# Reading a minibinder interface on a monooxygenase

The surface this binder covers combines exposed strands, loops carrying aspartates and a phenylalanine, and acidic parts of neighboring helices. It belongs to a monooxygenase from unclassified Paracoccaceae, and the sequence may represent one domain of the protein.

Target sequence: MKKHFMCTHAFFDDDAKQAFEDASIGMTDRQIFEMMKGEKAEMLGHWRGNDDFFFCHWYAEDEDAIIDHLDKVGFNTLMNTLPNEMPIYMAHDKITDKTAEDMVKEN

Starting binder: NDISDEEMEKILETVEKSGLDSKKPKIYKRLIIAFWFVRQLKKKDKEKPSERLKRQIAQIKAQIKKLLAKL

The predicted pose of the binder on its target:
């Protein structure tokens, strides 16, 4: 059963940050989400500014499934990743009419 | 081989007292983030030991050494 995770990512250094930006240059959001989709883990959201860290929403079987997919695409050589499971997930485009308590009980 | 929370706090105090946080703010910020990651990953490894977590911690310790060398 897949669960929601918020992943914090931090680049190793300026060279790693640049390599990450270069690897994704010219890719559309569709292409990025296709690259970040596997059998056991799939990225559902990505928030990145100009700083040395950023955040991704993952839907995955466990933390290892996320790390394994990031290994497959080569990103673990560029950044550290800290996955945190989020049993409460709410998004404005995915209204469920559930309370946070309902979501905790279902997981 | 392990870096303790006390050692991390002493390192940050030394950096801040020498003014290196202001002179090299990007390295200082990366150091804070790296220490935060180590503390979180250690907590997870203590709660549920994992070879993956130990590898991540070792990798970040190597990065901390590189960051400290740039100060």
């Amino acid at each position: 059963m897949k669960k929601h995770f918020m992943c914090t990512h931090a680049f190793f250094d300026d060279d790693a940050k640049q390599a990450f930006e270069d690897a994704s240059i010219g890719m559309t959001d569709r292409q990025i989400f296709e690259m970040m989709k596997g059998e056991k883990a799939e990225m559902l959201g990505h928030w990145r500014g100009n700083d040395d860290f950023f955040f991704c929403h993952w839907y995955a079987e466990d933390e290892d499934a996320i790390i394994d997919h990031l290994d497959k695409v080569g990103f673990n050589t560029l950044m550290n990743t800290l996955p945190n499971e989020m049993p409460i997930y709410m998004a404005h485009d995915k209204i469920t009419d559930k309370t946070a308590e309902d979501m905790v009980k279902e997981n | 081989n392990d870096i303790s929370d006390e050692e991390m706090e002493k390192i940050l105090e030394t950096v801040e007292k020498s003014g290196l946080d202001s002179k090299k703010p990007k390295i200082y910020k990366r150091l804070i983030i790296a220490f935060w990651f180590v503390r979180q990953l250690k907590k997870k490894d203590k709660e549920k030991p994992s070879e993956r977590l130990k590898r991540q911690i070792a990798q970040i310790k190597a990065q901390i050494k590189k960051l400290l060398a740039k100060l």

The minibinder has 71 residues and meets the target through its second and third helices. All structures and changes in binding described here are predictions, not measurements. Each variant edits the binder and is compared with the reference, the best design so far.

## 1. What does Q40->E do?

The variant comes out ahead in the prediction and becomes the reference. This helix 2 position rests against target L82 as either glutamine or glutamate. Binder I33 gains contact with target F53, while binder K44 shifts from target L82 and N84 toward E63, and binder Q59 leaves target F12. These mixed changes do not clearly explain the gain.

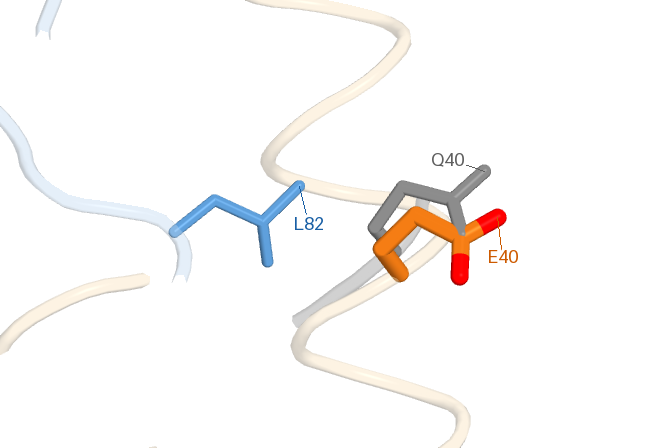
Q40->E beside target L82, with the old side chain gray, the new one orange and target residues blue. These views use one predicted model apiece and draw its polar contacts as dashes; a bond that most other predictions lack is treated as absent in the text.

## 2. How do L12->K and L53->R fare together?

Predicted binding is essentially unchanged, so the reference stays. Position 12, in helix 1, has no lasting target contact as either residue. In helix 3, arginine 53 forms a salt bridge with target E63 where leucine made no stable contact, yet the pair brings no net benefit.

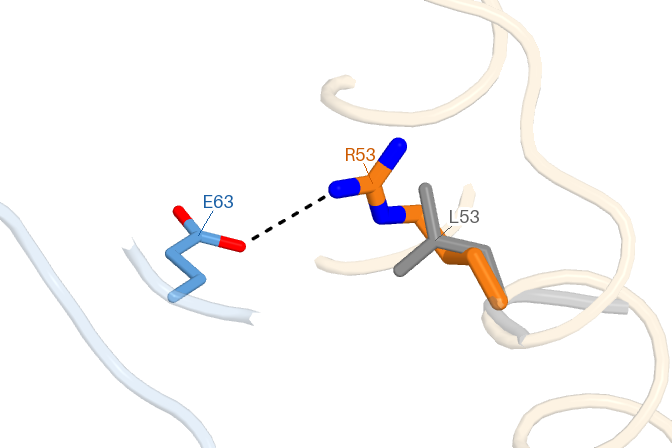
L53->R with target E63.

## 3. What follows from R30->I and W36->L?

The pair is predicted to weaken binding greatly, and no reliable bound structure emerges. In the reference's helix 2, R30 forms salt bridges with target D14 and D52, and W36 lies against target T8 and L82. Losing the charge, the broad ring or both could be responsible.

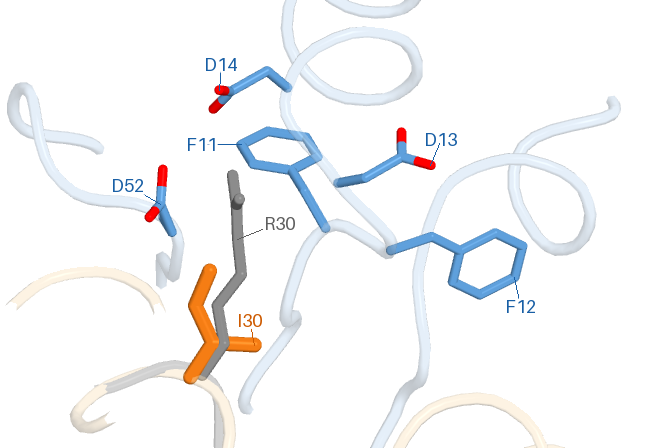
R30->I near target F11, F12, D13, D14 and D52, with the variant overlaid on the reference pose.

## 4. What happens with K26->R, F37->G, E40->Q and I60->V?

This variant falls far behind in the prediction, with its placement uncertain. Binder F37 normally covers target T8, A10, N80, T81 and L82. Glycine removes that ring and tends to destabilize helices, making it a plausible cause. However, the other edits also alter contacting residues, at target D14, L82 and N80 respectively.

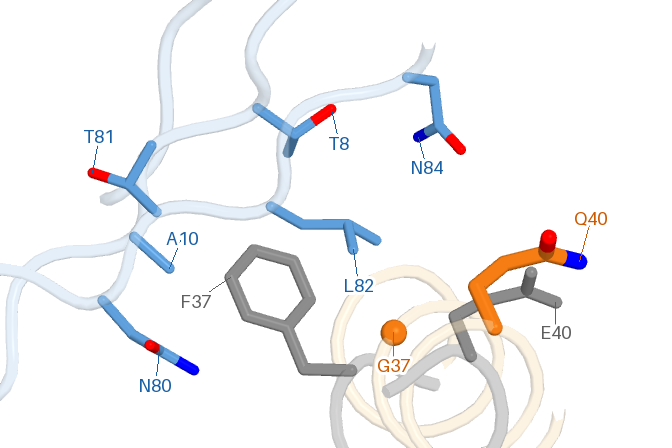
F37->G and E40->Q with target T8, A10, N80, T81, L82 and N84.

## 5. What is the effect of W36->Y with K44->P?

The combination is computed to be strongly unfavorable and cannot be positioned dependably. Binder K44 had a salt bridge to target E63 and a hydrogen bond to the backbone of target P83. Proline can supply neither and may distort helix 2, while tyrosine offers target T8 and L82 a smaller ring than tryptophan.

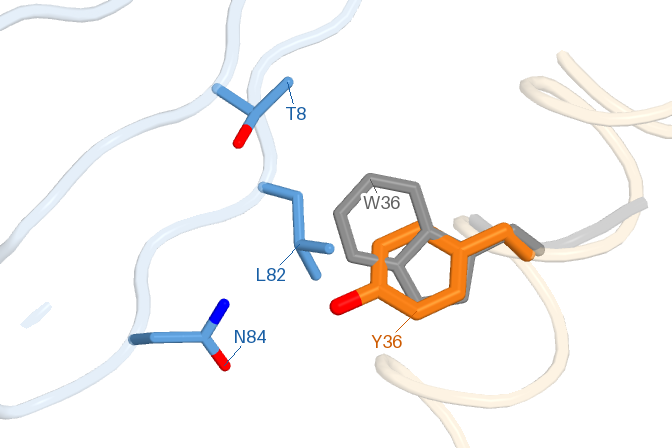
W36->Y near target T8, L82 and N84.

## 6. How does L41->F compare?

It is expected to reduce affinity and is not kept. Both side chains reach from helix 2 to target L82, so the larger ring finds no new partner. Binder Q59 regains target F12, leaving no evident explanation for the decline.

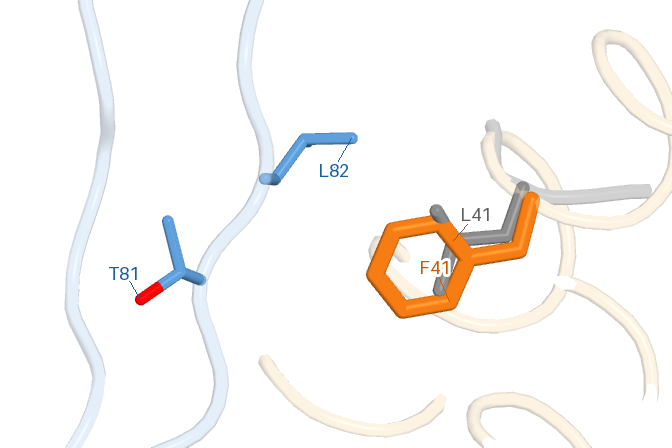
L41->F beside target T81 and L82.

## 7. What do L41->F, K44->Q, Q59->K and I60->V do together?

They are predicted to improve binding, and all four enter the reference. Binder F41 now touches target T81 as well as L82. Binder Q44 gives up lysine's salt bridge to target E63, but keeps the backbone hydrogen bond to P83 and adds one to N84.

In helix 3, K59 lies against target F12 and hydrogen-bonds to the backbone of N76, residues that glutamine only grazed. The smaller V60 draws back from target N80. No single edit can be credited, though the contrast with variant 6 suggests that F41's value depends on its surroundings.

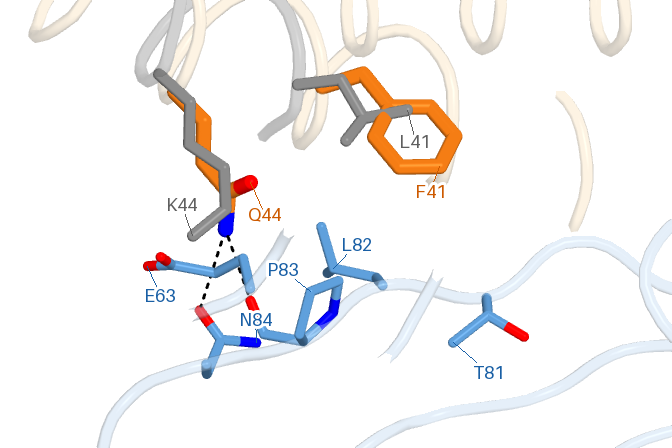
K44->Q and L41->F among target E63, T81, L82, P83 and N84.

## 8. What does Q63->D change?

The variant comes out behind in the prediction. From helix 3, glutamine contacts target F12 and hydrogen-bonds to its backbone and to target N80. Aspartate keeps only the N80 bond, probably because it is shorter and lacks an amide donor. Binder K59 also loses its bond to target N76.

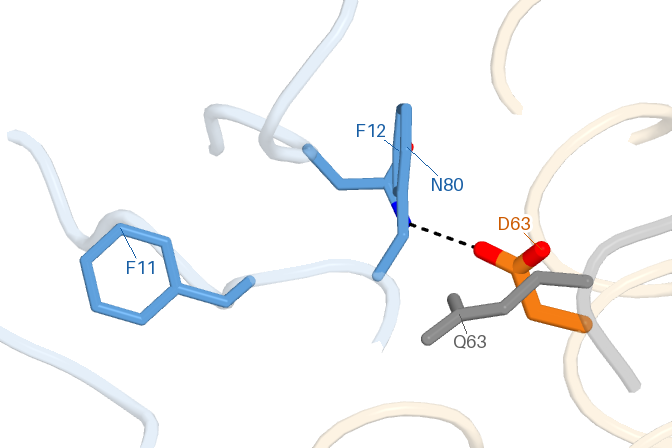
Q63->D with target F11, F12 and N80.

## 9. How does the binder respond to K26->Y, F37->K, E40->K and K70->L?

Affinity is expected to drop sharply, and the binding position is unresolved. Tyrosine cannot retain K26's salt bridge to target D14, and lysine seems a poor substitute for F37's ring on the target strands. The charge also reverses beside target L82, while binder K70 only brushed target D13. The individual effects cannot be separated.

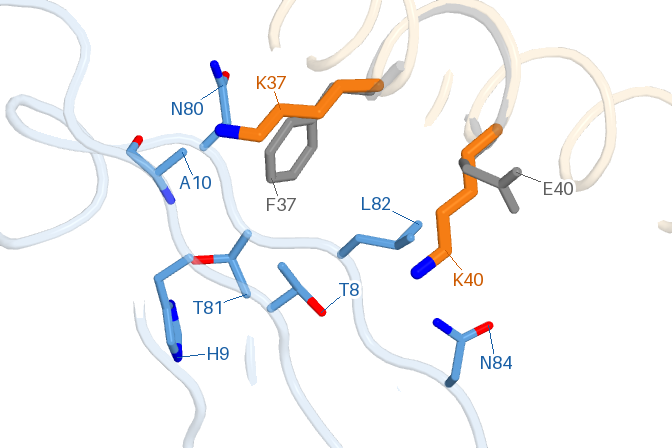
F37->K and E40->K near target T8, H9, A10, N80, T81, L82 and N84, with the variant overlaid on the reference pose.

## 10. What comes of Q44->I and L67->N?

These edits are predicted to impair binding severely, leaving no trustworthy model of the complex. Isoleucine's side chain cannot make Q44's hydrogen bonds to target P83 and N84. Binder L67 hardly reaches target F12, but asparagine there might destabilize helix 3.

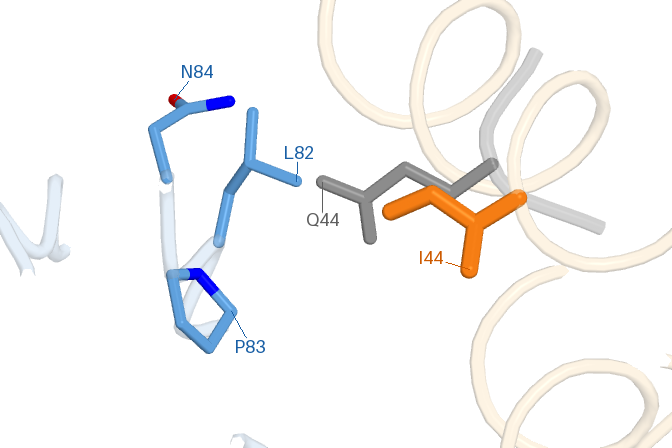
Q44->I beside target L82, P83 and N84.

## 11. Where do F37->E and Q56->N leave the design?

It ends up far behind in the prediction, without a well-defined docking position. Glutamate puts a charge where F37's ring covered the target strands, which is probably costly. The shorter asparagine in helix 3 may also miss Q56's hydrogen bond to the backbone of target T81.

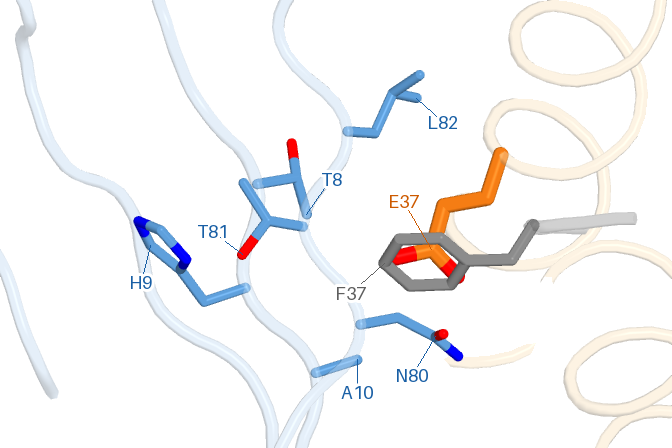
F37->E with target T8, H9, A10, N80, T81 and L82.

## 12. What does Q44->E do?

This single edit is computed to be highly unfavorable. The hydrogen bonds to target P83 and N84 disappear, and glutamate only skims the site. Proline's backbone offers a carbonyl acceptor, to which glutamine and lysine can donate but a carboxylate cannot. That mismatch likely contributes, perhaps along with repulsion from target E63.

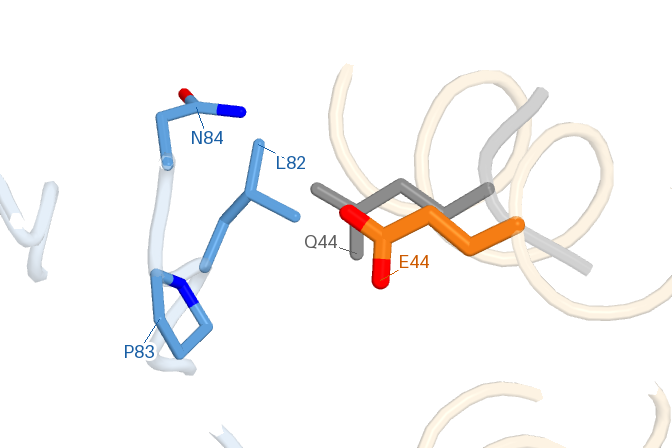
Q44->E near target L82, P83 and N84.

## 13. What happens when Q44->K and V60->I restore the starting residues?

The pair is predicted to weaken binding. Binder K44 recovers the salt bridge to target E63 and keeps the P83 bond but loses N84. Binder I60 settles against target N80 again, while binder F41 loses target T81. At least one of Q44 and V60 therefore appears useful in this setting.

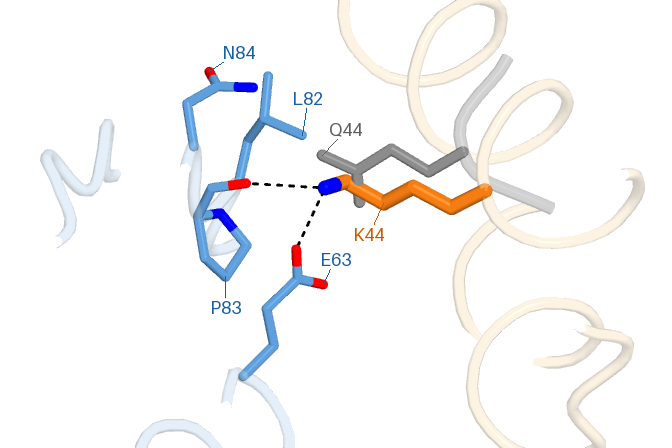
Q44->K with target E63, L82, P83 and N84.

## 14. How does L53->R fare alone?

It is expected to reduce affinity substantially. Arginine again forms a salt bridge with target E63, but binder Q56 and F41 both lose target T81, and binder F37 loses target H9. The new pairing may pull the interface out of alignment. Variant 2 tolerated this edit in a different background, so the cost seems to depend on context.

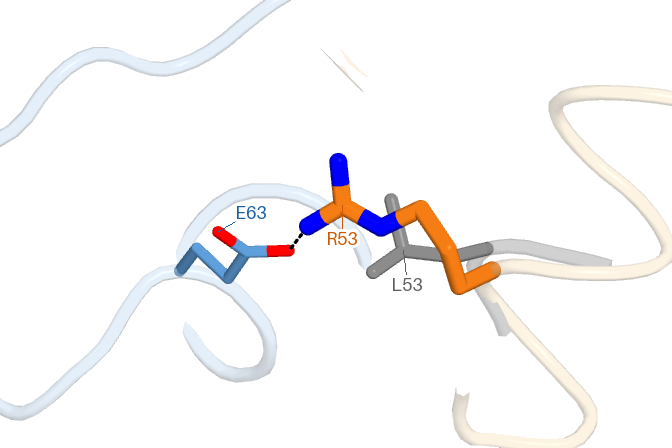
L53->R beside target E63.

## 15. What results from K26->Y, R30->H, F37->H and Q44->M?

The set is computed to be very unfavorable, with no convincing bound arrangement. Binder positions 26 and 30 lose the full positive charges that paired with target D14 and D52. Histidine 37 is smaller and more polar than phenylalanine, and methionine 44 has no side-chain donor for target P83. Any of these could contribute.

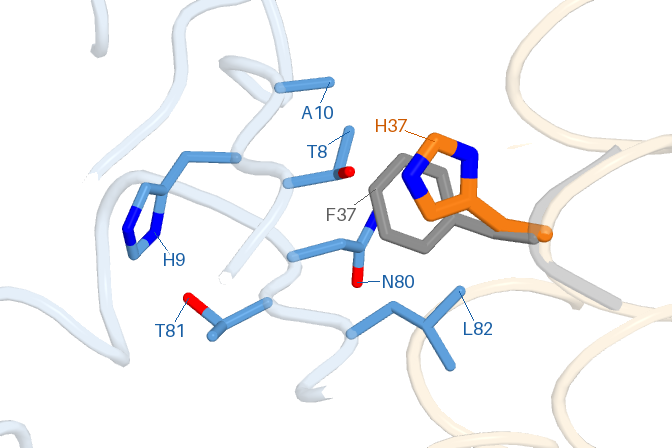
F37->H near target T8, H9, A10, N80, T81 and L82, with the variant overlaid on the reference pose.

## 16. What do K29->R and R30->M change?

They are predicted to impair binding markedly. Binder M30 still touches target D13 and D52 but cannot form arginine's salt bridges to D14 and D52. Binder position 29 switches its salt bridge from target D51 to D52, and binder K26 sits close to the like-charged target K17. Poorer charge matching probably underlies the loss.

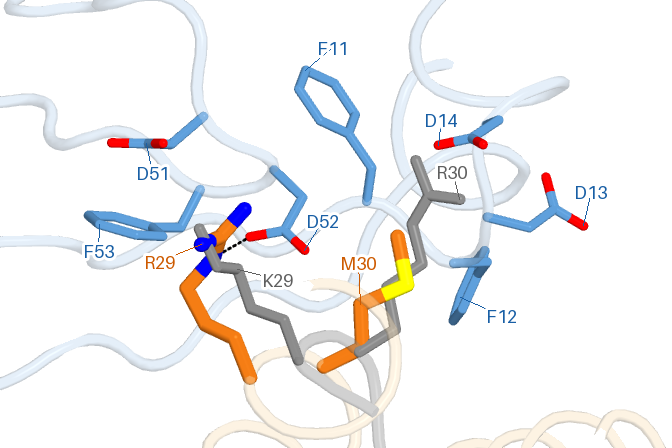
R30->M and K29->R among target F11, F12, D13, D14, D51, D52 and F53.

## 17. What is the effect of L12->K with D45->E?

The pair is expected to enhance affinity and joins the reference. Neither position contacts the target consistently before or after, and binder F37 loses target H9, so the contacts do not explain the gain. Glutamate suits a helix better than aspartate, which might help helix 2, but that edit is not tested alone.

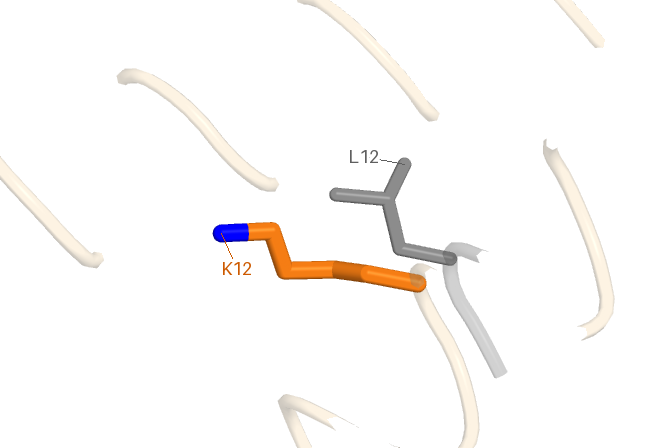
L12->K, with no target residue close enough to be drawn.

## The resulting design

Variant 17 is the best overall and comes out far ahead of the start in the prediction, with a confidently modelled interface. It carries L12->K, Q40->E, L41->F, K44->Q, D45->E, Q59->K and I60->V.

Final binder: NDISDEEMEKIKETVEKSGLDSKKPKIYKRLIIAFWFVREFKKQEKEKPSERLKRQIAKVKAQIKKLLAKL

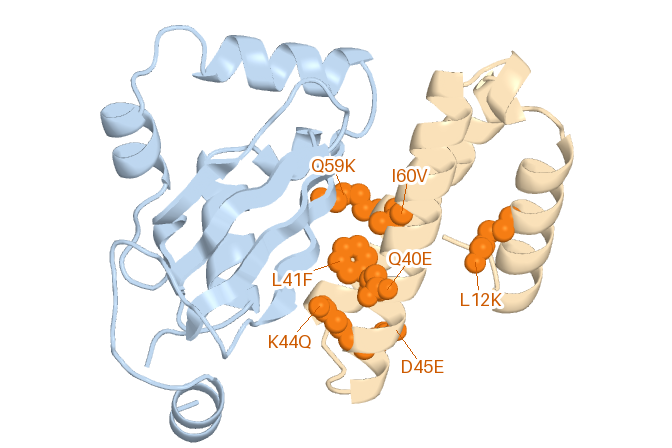
The final complex, with the target pale blue, the binder pale orange and side chains that differ from the start as orange spheres.

## What this target wants from a binder

The predictions favor positive charges at binder positions 26, 29 and 30, facing target D14, D51 and D52, and large aromatic rings at 36 and 37 over the strands around target T8 and L82. Every variant replacing R30, W36 or F37 does far worse in the prediction, although each carries other edits too. Beside target L82, glutamate is favored over glutamine at binder position 40, while F41 succeeds only in combination.

Hydrogen-bond donors that reach the target backbone are also favored: binder Q44 to P83, Q56 to T81, K59 to N76 and Q63 to F12. Single edits give the clearest support at 44 and 63, where acidic replacements should be avoided. Binder R52 retains a salt bridge to target D64, but the predictions discourage adding arginine at 53 to reach target E63, since that extra charge pair can come at the expense of the contacts with the strands.